Design review of an antibody Fv against a bacterial large polyvalent protein-associated domain-containing protein

The starting design was an antibody Fv that sat with both chains against a helix of its target, a bacterial large polyvalent protein-associated domain-containing protein. All structures and outcomes here were computed rather than measured, so every effect on binding is a prediction.

Starting design: VH: QVQLQESGPGLVKPSETLSLTCTVSGFSDSRTKDHWVRQAPGKGLEWLGVIFPRGIAFYNTPFTSRLTISVDTSKNQFSLKLSSVTAADTAVYYCARSDYNGNTHWGQGTLVTVSS VL: EIVLTQSPDFQSVTPKEKVTITCRASQSGRGFLHWYQQKPDQSPKLLIKHTNELLSGIPSRFSGSGSGTDFTLTINSLEAEDAATYYCQQYYNLPWTFGQGTKLEIK

Target, possibly one domain of the full protein: MTINQYEQYIQEKGWDDRFRYMLLDRMRADCDYFLGNGQIYGNHLWAENVADQIGYMKALWESFPEDGKPEWLTMEQILNYEQEMLALLAANSGSKD

Structure prediction before any mutation:
């Protein structure tokens, strides 16, 4: 199975486990901030936009083996961030998405 | 146990607004999302939209211009308003509540008929 | 939008037989797919969450499997009370979508 652009970027960076855990937690906190302030601007997100932010979070989460997934974040929770953040963007842009 | 109950008029005239309320009891402190789903007679299930805890709503594409979902946290209720109804909007309407672990609870449904 | 296509649309089945229902998604959703049972004049009942997680109180004759875009609900020894319409539902992308349903009847 081919890997996507986010998975490729993470492989190329060669970050160790500690850095990847810390980055993923920072990105989760960025999502909380985005939702907590009703923001439609991605400049406070590590990846600078919602689509890339979520793409990288999914790839980082997947990069851990099953017994190494963070206990503080599930894929379902990442999806909940994605869906709520996209709904917020749609509500503020007048977009149908 | 979480229990959901739909309420509202069972008959609505064409061009008017269909309005339903879902009352939730037995609620836990877990974060939840609230949904409306409908089912036309003899047809399948159609997802209408969701409202997230912060009051942000997302509507299925055919309904973006006619549907409003709202929440009243003080009464543990959420509501549906569907404007400009036609006979095609006749259906059983269900409310549902999901948590962030995939668990979902449904109301019993209420039939709404759109007729002159 | 993720389209879910179920097969078959309808099946008439003898009690005690094995029944298999399939759900095919138009794109991968990481297994975030539910199975619902709906009996006549009742609300949908969640049987299986996330592809294969059987809910408490659901008989063990029900099971779910699949990955990627192909998912299966299996009833290993059909009972008369299993006559119902079964729906798959994805919760990976908004809008959330249902399959068109599979109606099971008992001979």
């Amino acid at each position: 199975m081919t890997i996507n652009q986010y998975e490729q970027y993470i492989q190329e960076k060669g970050w160790d486990d500690r850095f990847r855990y810390m980055l993923l937690d920072r990105m989760r906190a960025d999502c909380d901030y985005f939702l907590g302030n009703g923001q439609i601007y991605g400049n406070h997100l590590w990846a600078e936009n919602v689509a890339d932010q979520i793409g990288y979070m999914k790839a980082l989460w997947e990069s851990f083996p099953e017994d190494g997934k963070p206990e503080w974040l599930t894929m379902e929770q990442i999806l909940n961030y994605e869906q709520e953040m996209l709904a917020l963007l749609a509500a503020n842009s007048g977009s149908k998405d | 146990q979480v229990q959901l109950q739909e309420s509202g008029p069972g008959l609505v005239k064409p061009s008017e607004t269909l309005s339903l309320t879902c009352t939730v009891s037995g609620f836990s402190d877990s974060r939840t999302k609230d949904h409306w789903v409908r089912q036309a007679p003899g047809k399948g299930l159609e997802w209408l939209g969701v409202i997230f805890p912060r009051g942000i709503a997302f509507y299925n594409t055919p309904f973006t211009s006619r549907l409003t979902i709202s929440v009243d946290t003080s009464k543990n209720q959420f509501s549906l308003k569907l404007s400009s109804v036609t006979a095609a909007d006749t259906a059983v309407y269900y409310c549902a509540r999901s948590d962030y672990n995939g668990n979902t609870h449904w109301g019993q449904g209420t039939l709404v008929t759109v007729s002159s | 939008e993720i389209v879910l296509t179920q097969s078959p649309d309808f099946q008439s089945v003898t009690p005690k037989e094995k029944v298999t229902i399939t759900c095919r998604a138009s794109q991968s959703g990481r297994g975030f797919l539910h199975w619902y049972q709906q009996k006549p004049d009742q609300s949908p009942k969640l049987l299986i969450k996330h592809t294969n997680e059987l809910l408490s109180g659901i008989p063990s004759r029900f099971s779910g499997s699949g990955s990627g875009t192909d998912f299966t609900l299996t009833i290993n020894s059909l009972e008369a009370e299993d006559a119902a319409t079964y729906y798959c539902q994805q919760y990976y992308n908004l809008p959330w979508t249902f399959g068109q349903g599979t109606k099971l009847e008992i001979k």

Numbering is sequential along each chain and follows no antibody scheme. The site ran mainly from target Met75 to Leu88. Heavy-chain Phe52, Ile56 and Phe58 gathered around target Ala87, heavy-chain Arg31 and Arg54 formed salt bridges with target Glu84, and heavy-chain Lys33 and Tyr100 met target Asn80. Light-chain Phe32 covered the early part of the helix, while light-chain Tyr91, Tyr92, Leu94 and Trp96 surrounded target Gln83. Each design was compared with its parent sequence, the best found up to that point.

Heavy-chain F52I replaced a ring that lay against target Gln83, Glu84 and Ala87. It was predicted to leave the Fv binding far less tightly, and no reliable pose emerged. A short, branched isoleucine probably could not cover the same stretch of helix.

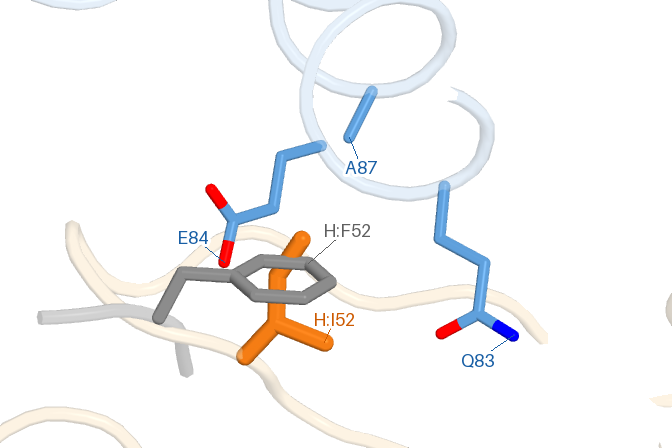
Heavy-chain F52I beside target Gln83, Glu84 and Ala87, with the old side chain gray, the new one orange and target residues blue. These views use one predicted model apiece and draw its polar contacts as dashes; a bond that most other predictions lack is treated as absent in the text.

Heavy-chain R31N and F58L came with light-chain R30Y. Heavy-chain Arg31 had paired with target Glu84, and Phe58 had touched target Ala87. Light-chain Arg30 had paired with target Glu62 while lying against target Met75 and the similarly charged Lys58. With these substitutions, the modeled hold loosened. The asparagine made no lasting contact, the leucine kept Ala87, and the tyrosine rested on Glu62 and Met75. Two salt bridges were gone, as were hydrogen bonds from light-chain Tyr91 and Trp96 to target Gln83, and any of these losses may have mattered.

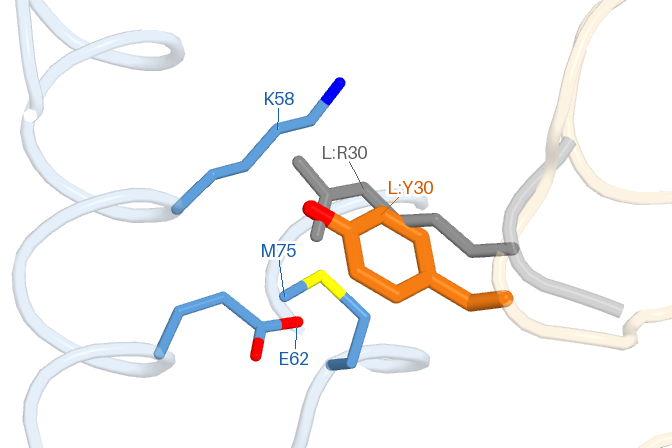
Light-chain R30Y beside target Lys58, Glu62 and Met75.

Heavy-chain R31A and light-chain R30K changed the same arginines, alongside light-chain Y92L, whose tyrosine had touched target Leu79 and bonded through its backbone to target Gln83. Here the substitutions lowered predicted binding. The pose was uncertain, so the loss could not be traced to any one contact.

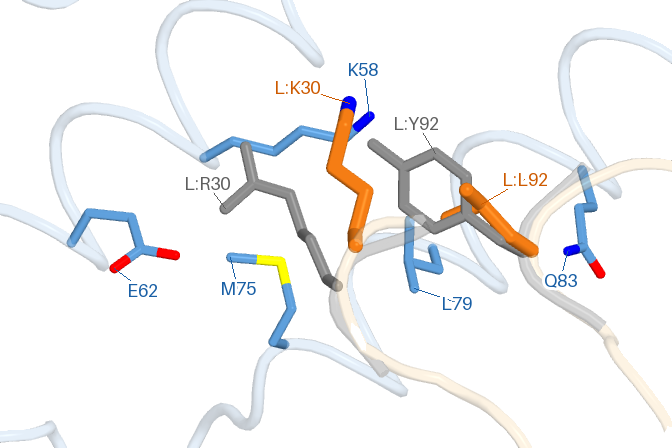
Light-chain Y92L and R30K with target Lys58, Glu62, Met75, Leu79 and Gln83.

Heavy-chain F52R put a charged side chain in place of the ring over target Gln83, Glu84 and Ala87. It was predicted to strongly disfavor complex formation and gave no dependable pose. Any attraction to Glu84 apparently could not make up for the flat, nonpolar surface of phenylalanine.

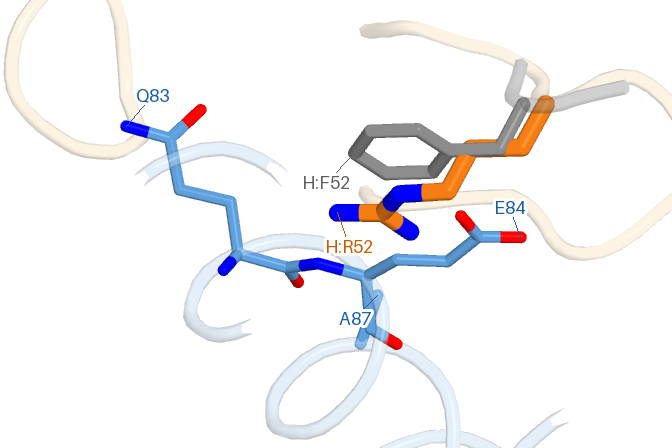
Heavy-chain F52R laid onto the parent pose, with target Gln83, Glu84 and Ala87.

Heavy-chain F58Y added a hydroxyl to the ring touching target Ala87. In the model it left the Fv binding more tightly, and it entered the parent sequence. The tyrosine still touched Ala87, so the contacts did not explain the gain, although a polar tip may have suited the edge of the interface.

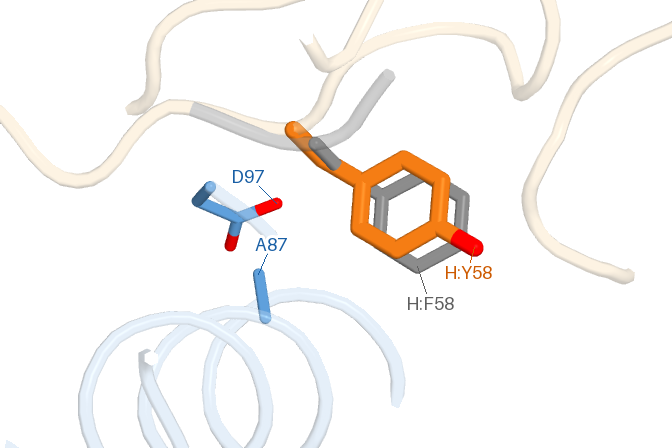
Heavy-chain F58Y with target Ala87 and Asp97.

Heavy-chain Y58M and N101L were combined with light-chain Y91R. The old residues had, respectively, rested on target Ala87, grazed target Thr74 and Glu76, and made a backbone hydrogen bond to target Gln83. The predicted hold loosened greatly, and the Fv could not be placed reliably. Removing two aromatic rings may have cost packing, but no substitution was tested alone.

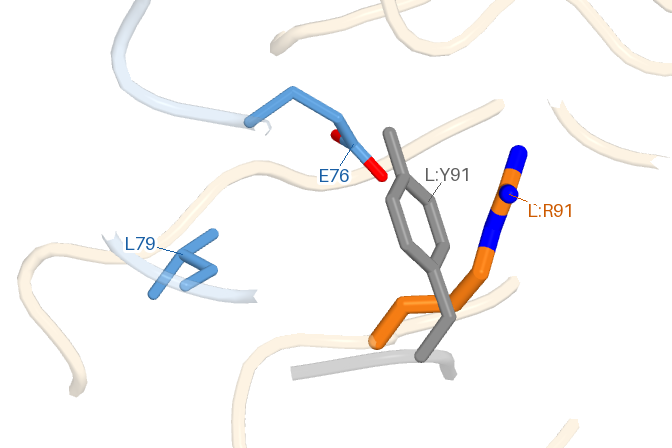
Light-chain Y91R with target Glu76 and Leu79.

Light-chain N52S changed a residue with no persistent target contact. Here predicted binding stayed about level, and the parent sequence was retained. Serine made no lasting contact either, which probably explained the indifference.

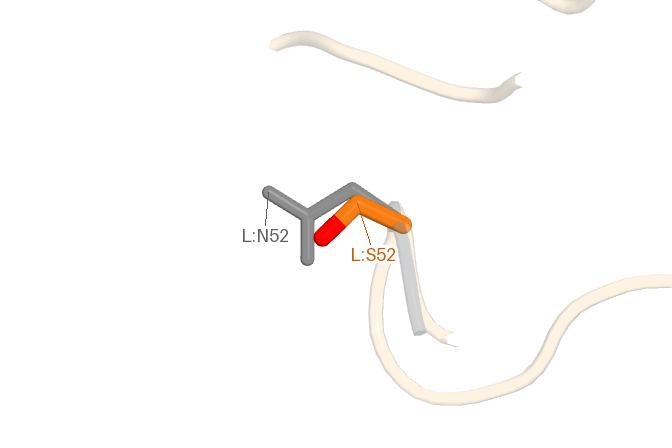
Light-chain N52S, with no target residue near enough to draw.

Heavy-chain K33S came with light-chain Y92W, L94P and W96L. The lysine had hydrogen-bonded to target Asn80, and all three light-chain residues had engaged target Gln83, with Tyr92 also touching target Leu79. The set was expected to strongly disfavor complex formation. No trustworthy pose emerged, plausibly because so much of the loop around Gln83 changed at once.

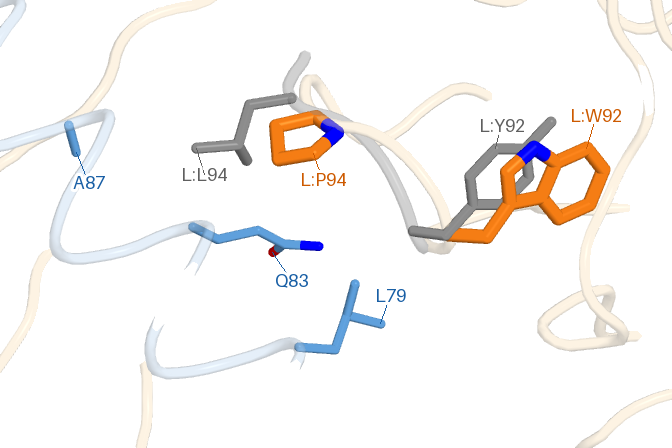
Light-chain Y92W and L94P laid onto the parent pose, with target Leu79, Gln83 and Ala87.

Heavy-chain T32Y, K33R and Y100F changed a threonine with no lasting contact, the lysine bonded to target Asn80, and a tyrosine lying against that same residue. Together they were predicted to leave the Fv binding more tightly, and all were carried forward. Heavy-chain Tyr32 stayed off the target, Arg33 kept the hydrogen bond, and Phe100 covered target Gln77 as well as Asn80, although heavy-chain Phe52 lost target Ala87. The broader packing may have helped, but the credit belonged to the group.

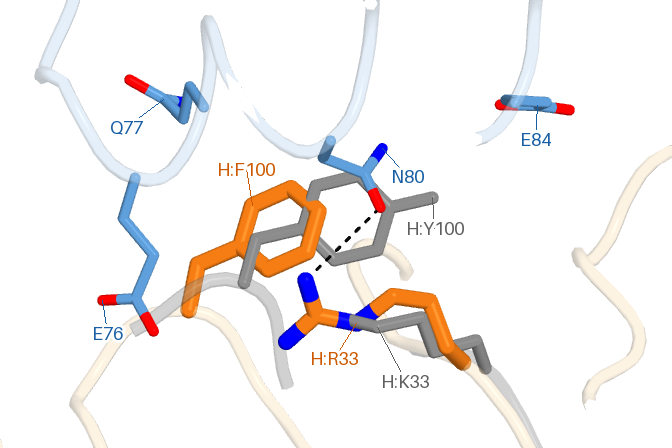
Heavy-chain Y100F and K33R with target Glu76, Gln77, Asn80 and Glu84.

Heavy-chain F52W and I56L were joined by light-chain F32V and Y91R. The heavy-chain pair had covered target Gln83, Glu84, Ala87 and Leu88, and the light-chain pair had met target Met75, Glu76, Leu79 and Gln83. With these substitutions, the computed hold loosened sharply and the pose became unreliable. Reshaping side chains along the whole helix probably spoiled the fit.

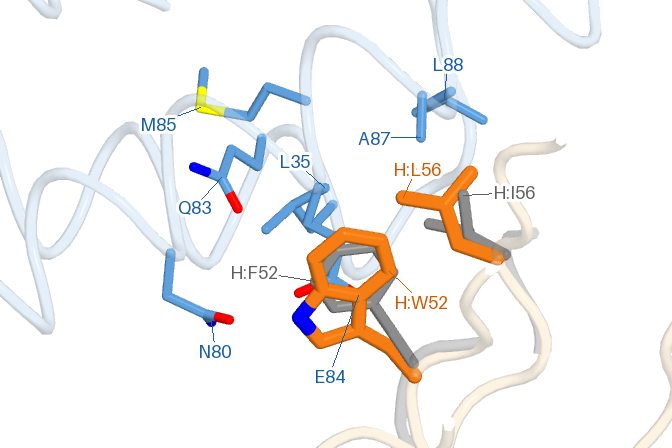
Heavy-chain I56L and F52W laid onto the parent pose, with target residues including Gln83, Glu84, Ala87 and Leu88.

Light-chain G31R added a long side chain where glycine had made no stable contact. Here the substitution greatly lowered predicted binding and left the pose unresolved. No lost contact explained the result.

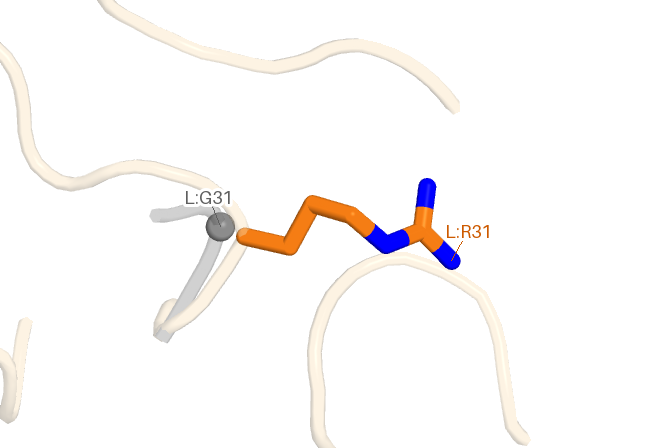
Light-chain G31R laid onto the parent pose, with no target residue near enough to draw.

Heavy-chain R31K, R33I and I56L altered residues that had, respectively, brushed target Gln77, bonded to target Asn80, and covered target Glu84, Ala87 and Leu88. The combination was predicted to strongly disfavor complex formation, with no clear pose. Isoleucine could not supply the side-chain hydrogen bond to Asn80, which was one possible cause.

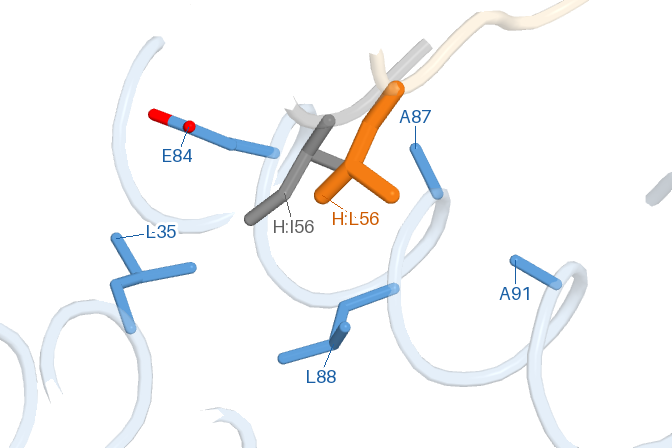
Heavy-chain I56L with target Leu35, Glu84, Ala87, Leu88 and Ala91.

Heavy-chain Y58K and F100L came with light-chain N93T. The tyrosine had lain on target Ala87 and Ala90, the phenylalanine on target Gln77 and Asn80, and the asparagine had just reached target Gln83. The modeled Fv bound less tightly. It also sat differently: heavy-chain Leu100 met target Asp17, Tyr21, Phe64 and Gly68, while the other two new residues grazed target Glu66. The two rings had probably helped anchor the original pose.

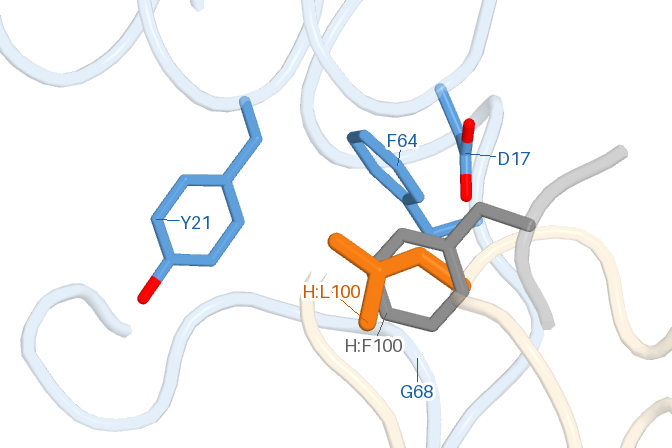
Heavy-chain F100L with target Asp17, Tyr21, Phe64 and Gly68, the parent Fv laid onto the new pose.

Heavy-chain R31N was combined with light-chain G31R, T51A and N52S. The heavy-chain arginine had only brushed target Gln77, and the other three had no persistent contact. The predicted hold tightened, and all four entered the parent sequence. None of the new residues touched the target steadily, so contacts offered no explanation. Since G31R alone had done badly in the same parent, its effect seemed to depend on the accompanying substitutions, perhaps through loop shape.

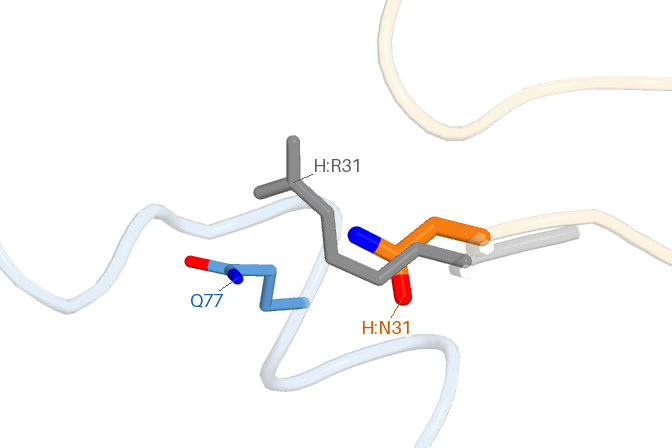
Heavy-chain R31N with target Gln77.

Heavy-chain F52L came with light-chain R30G and Y91S. The phenylalanine had covered target Gln83 and Glu84, the arginine had paired with target Glu62, and the tyrosine backbone had bonded to Gln83. Here predicted binding fell steeply, and the pose shifted. The leucine kept only Glu84, while the glycine and serine merely grazed target Glu62 and Leu79. Heavy-chain Arg33 gained bonds to Gln83 and Glu84, but heavy-chain Arg54 lost target Leu35 and Ile56 lost Glu84. Losing the two rings near Gln83 may have let the Fv slide.

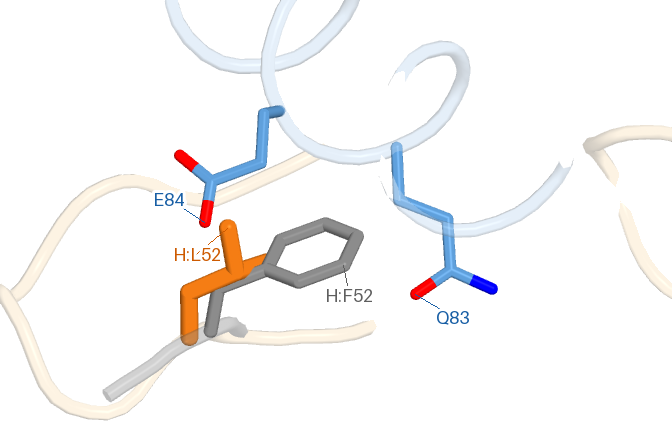
Heavy-chain F52L with target Gln83 and Glu84, the parent Fv laid onto the new pose.

Light-chain R30G and L55V changed the arginine paired with target Glu62 and a leucine with no lasting contact. The pair was predicted to favor complex formation and was carried forward. Neither new residue held the target, but contacts with target Glu76 were rearranged. It gained a salt bridge from heavy-chain Arg33, a hydrogen bond from light-chain His50 and packing from light-chain Tyr91, while losing a backbone bond from heavy-chain Asn101 and packing from light-chain Phe32. Better pairing of this acid may have outweighed the lost bridge to Glu62.

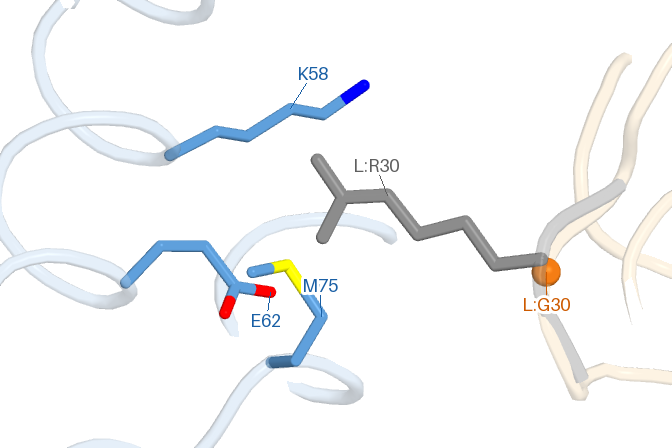
Light-chain R30G with target Lys58, Glu62 and Met75.

Heavy-chain R33N, F52K and A57V replaced the arginine paired with target Glu76, the ring over target Asn80, Gln83 and Glu84, and an alanine skimming target Ala87. They were predicted to leave the Fv binding far less tightly. The asparagine hardly reached Asn80, and the valine made no stable contact. The lysine bonded to Asn80 and Gln83, but light-chain Tyr91 and Tyr92 lost their backbone bonds to Gln83, and light-chain Phe32 lost target Leu79. The new polar contacts apparently did not repay these losses and the missing salt bridge.

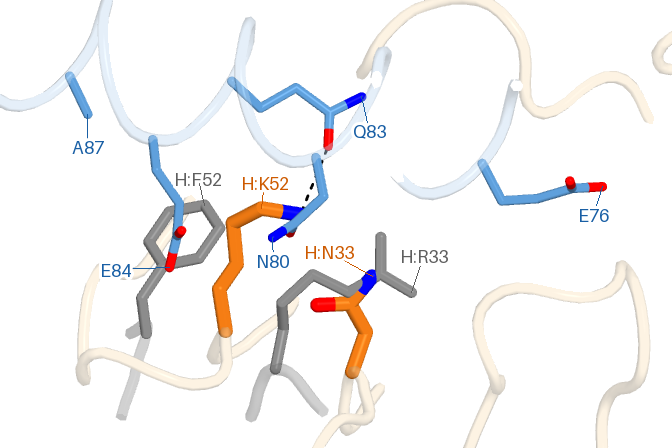
Heavy-chain F52K and R33N with target Glu76, Asn80, Gln83, Glu84 and Ala87.

The best design overall carried heavy-chain R31N, T32Y, K33R, F58Y and Y100F with light-chain R30G, G31R, T51A, N52S and L55V. Its predicted binding was far better than that of the starting design, and its interface was modeled with confidence.

Best design: VH: QVQLQESGPGLVKPSETLSLTCTVSGFSDSNYRDHWVRQAPGKGLEWLGVIFPRGIAYYNTPFTSRLTISVDTSKNQFSLKLSSVTAADTAVYYCARSDFNGNTHWGQGTLVTVSS VL: EIVLTQSPDFQSVTPKEKVTITCRASQSGGRFLHWYQQKPDQSPKLLIKHASELVSGIPSRFSGSGSGTDFTLTINSLEAEDAATYYCQQYYNLPWTFGQGTKLEIK

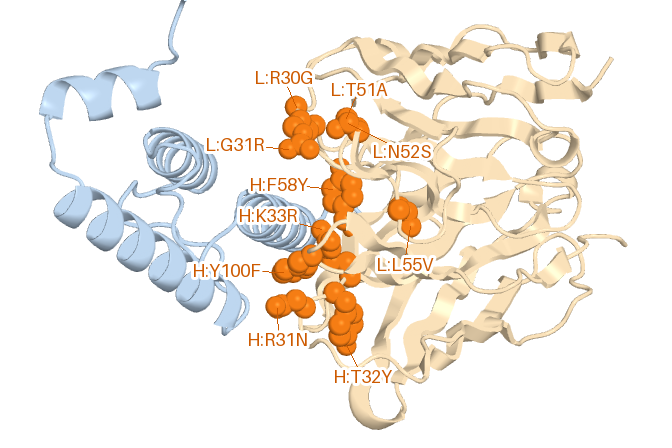
The whole final complex, with the target pale blue, the Fv pale orange and side chains that differ from the start as orange spheres.

The predictions favored aromatic cover along the target helix, with polar partners for its exposed side chains. On the heavy chain, that meant Phe52 over target Asn80, Gln83 and Glu84, Tyr58 over target Ala87 and Ala90, and Phe100 over target Gln77 and Asn80, supported by the aliphatic Ile56 against target Leu88. Heavy-chain Arg33 and Arg54 supplied positive charges for target Glu76 and Glu84. On the light chain, Phe32 covered target Met75 and Leu79, His50 and Tyr91 bonded to target Glu76, and Trp96 and the backbones of Tyr91 and Tyr92 held target Gln83.

The predictions argued most clearly against replacing heavy-chain Phe52, since every design that did so fared far worse, including two single substitutions. They also disfavored disturbing the light-chain loop around target Gln83 or removing the rings at heavy-chain positions 58 and 100, though that evidence came only from combinations. The starting salt bridges from heavy-chain Arg31 and light-chain Arg30 were dispensable in some backgrounds, and substitutions at such peripheral positions were best judged together with their neighbors.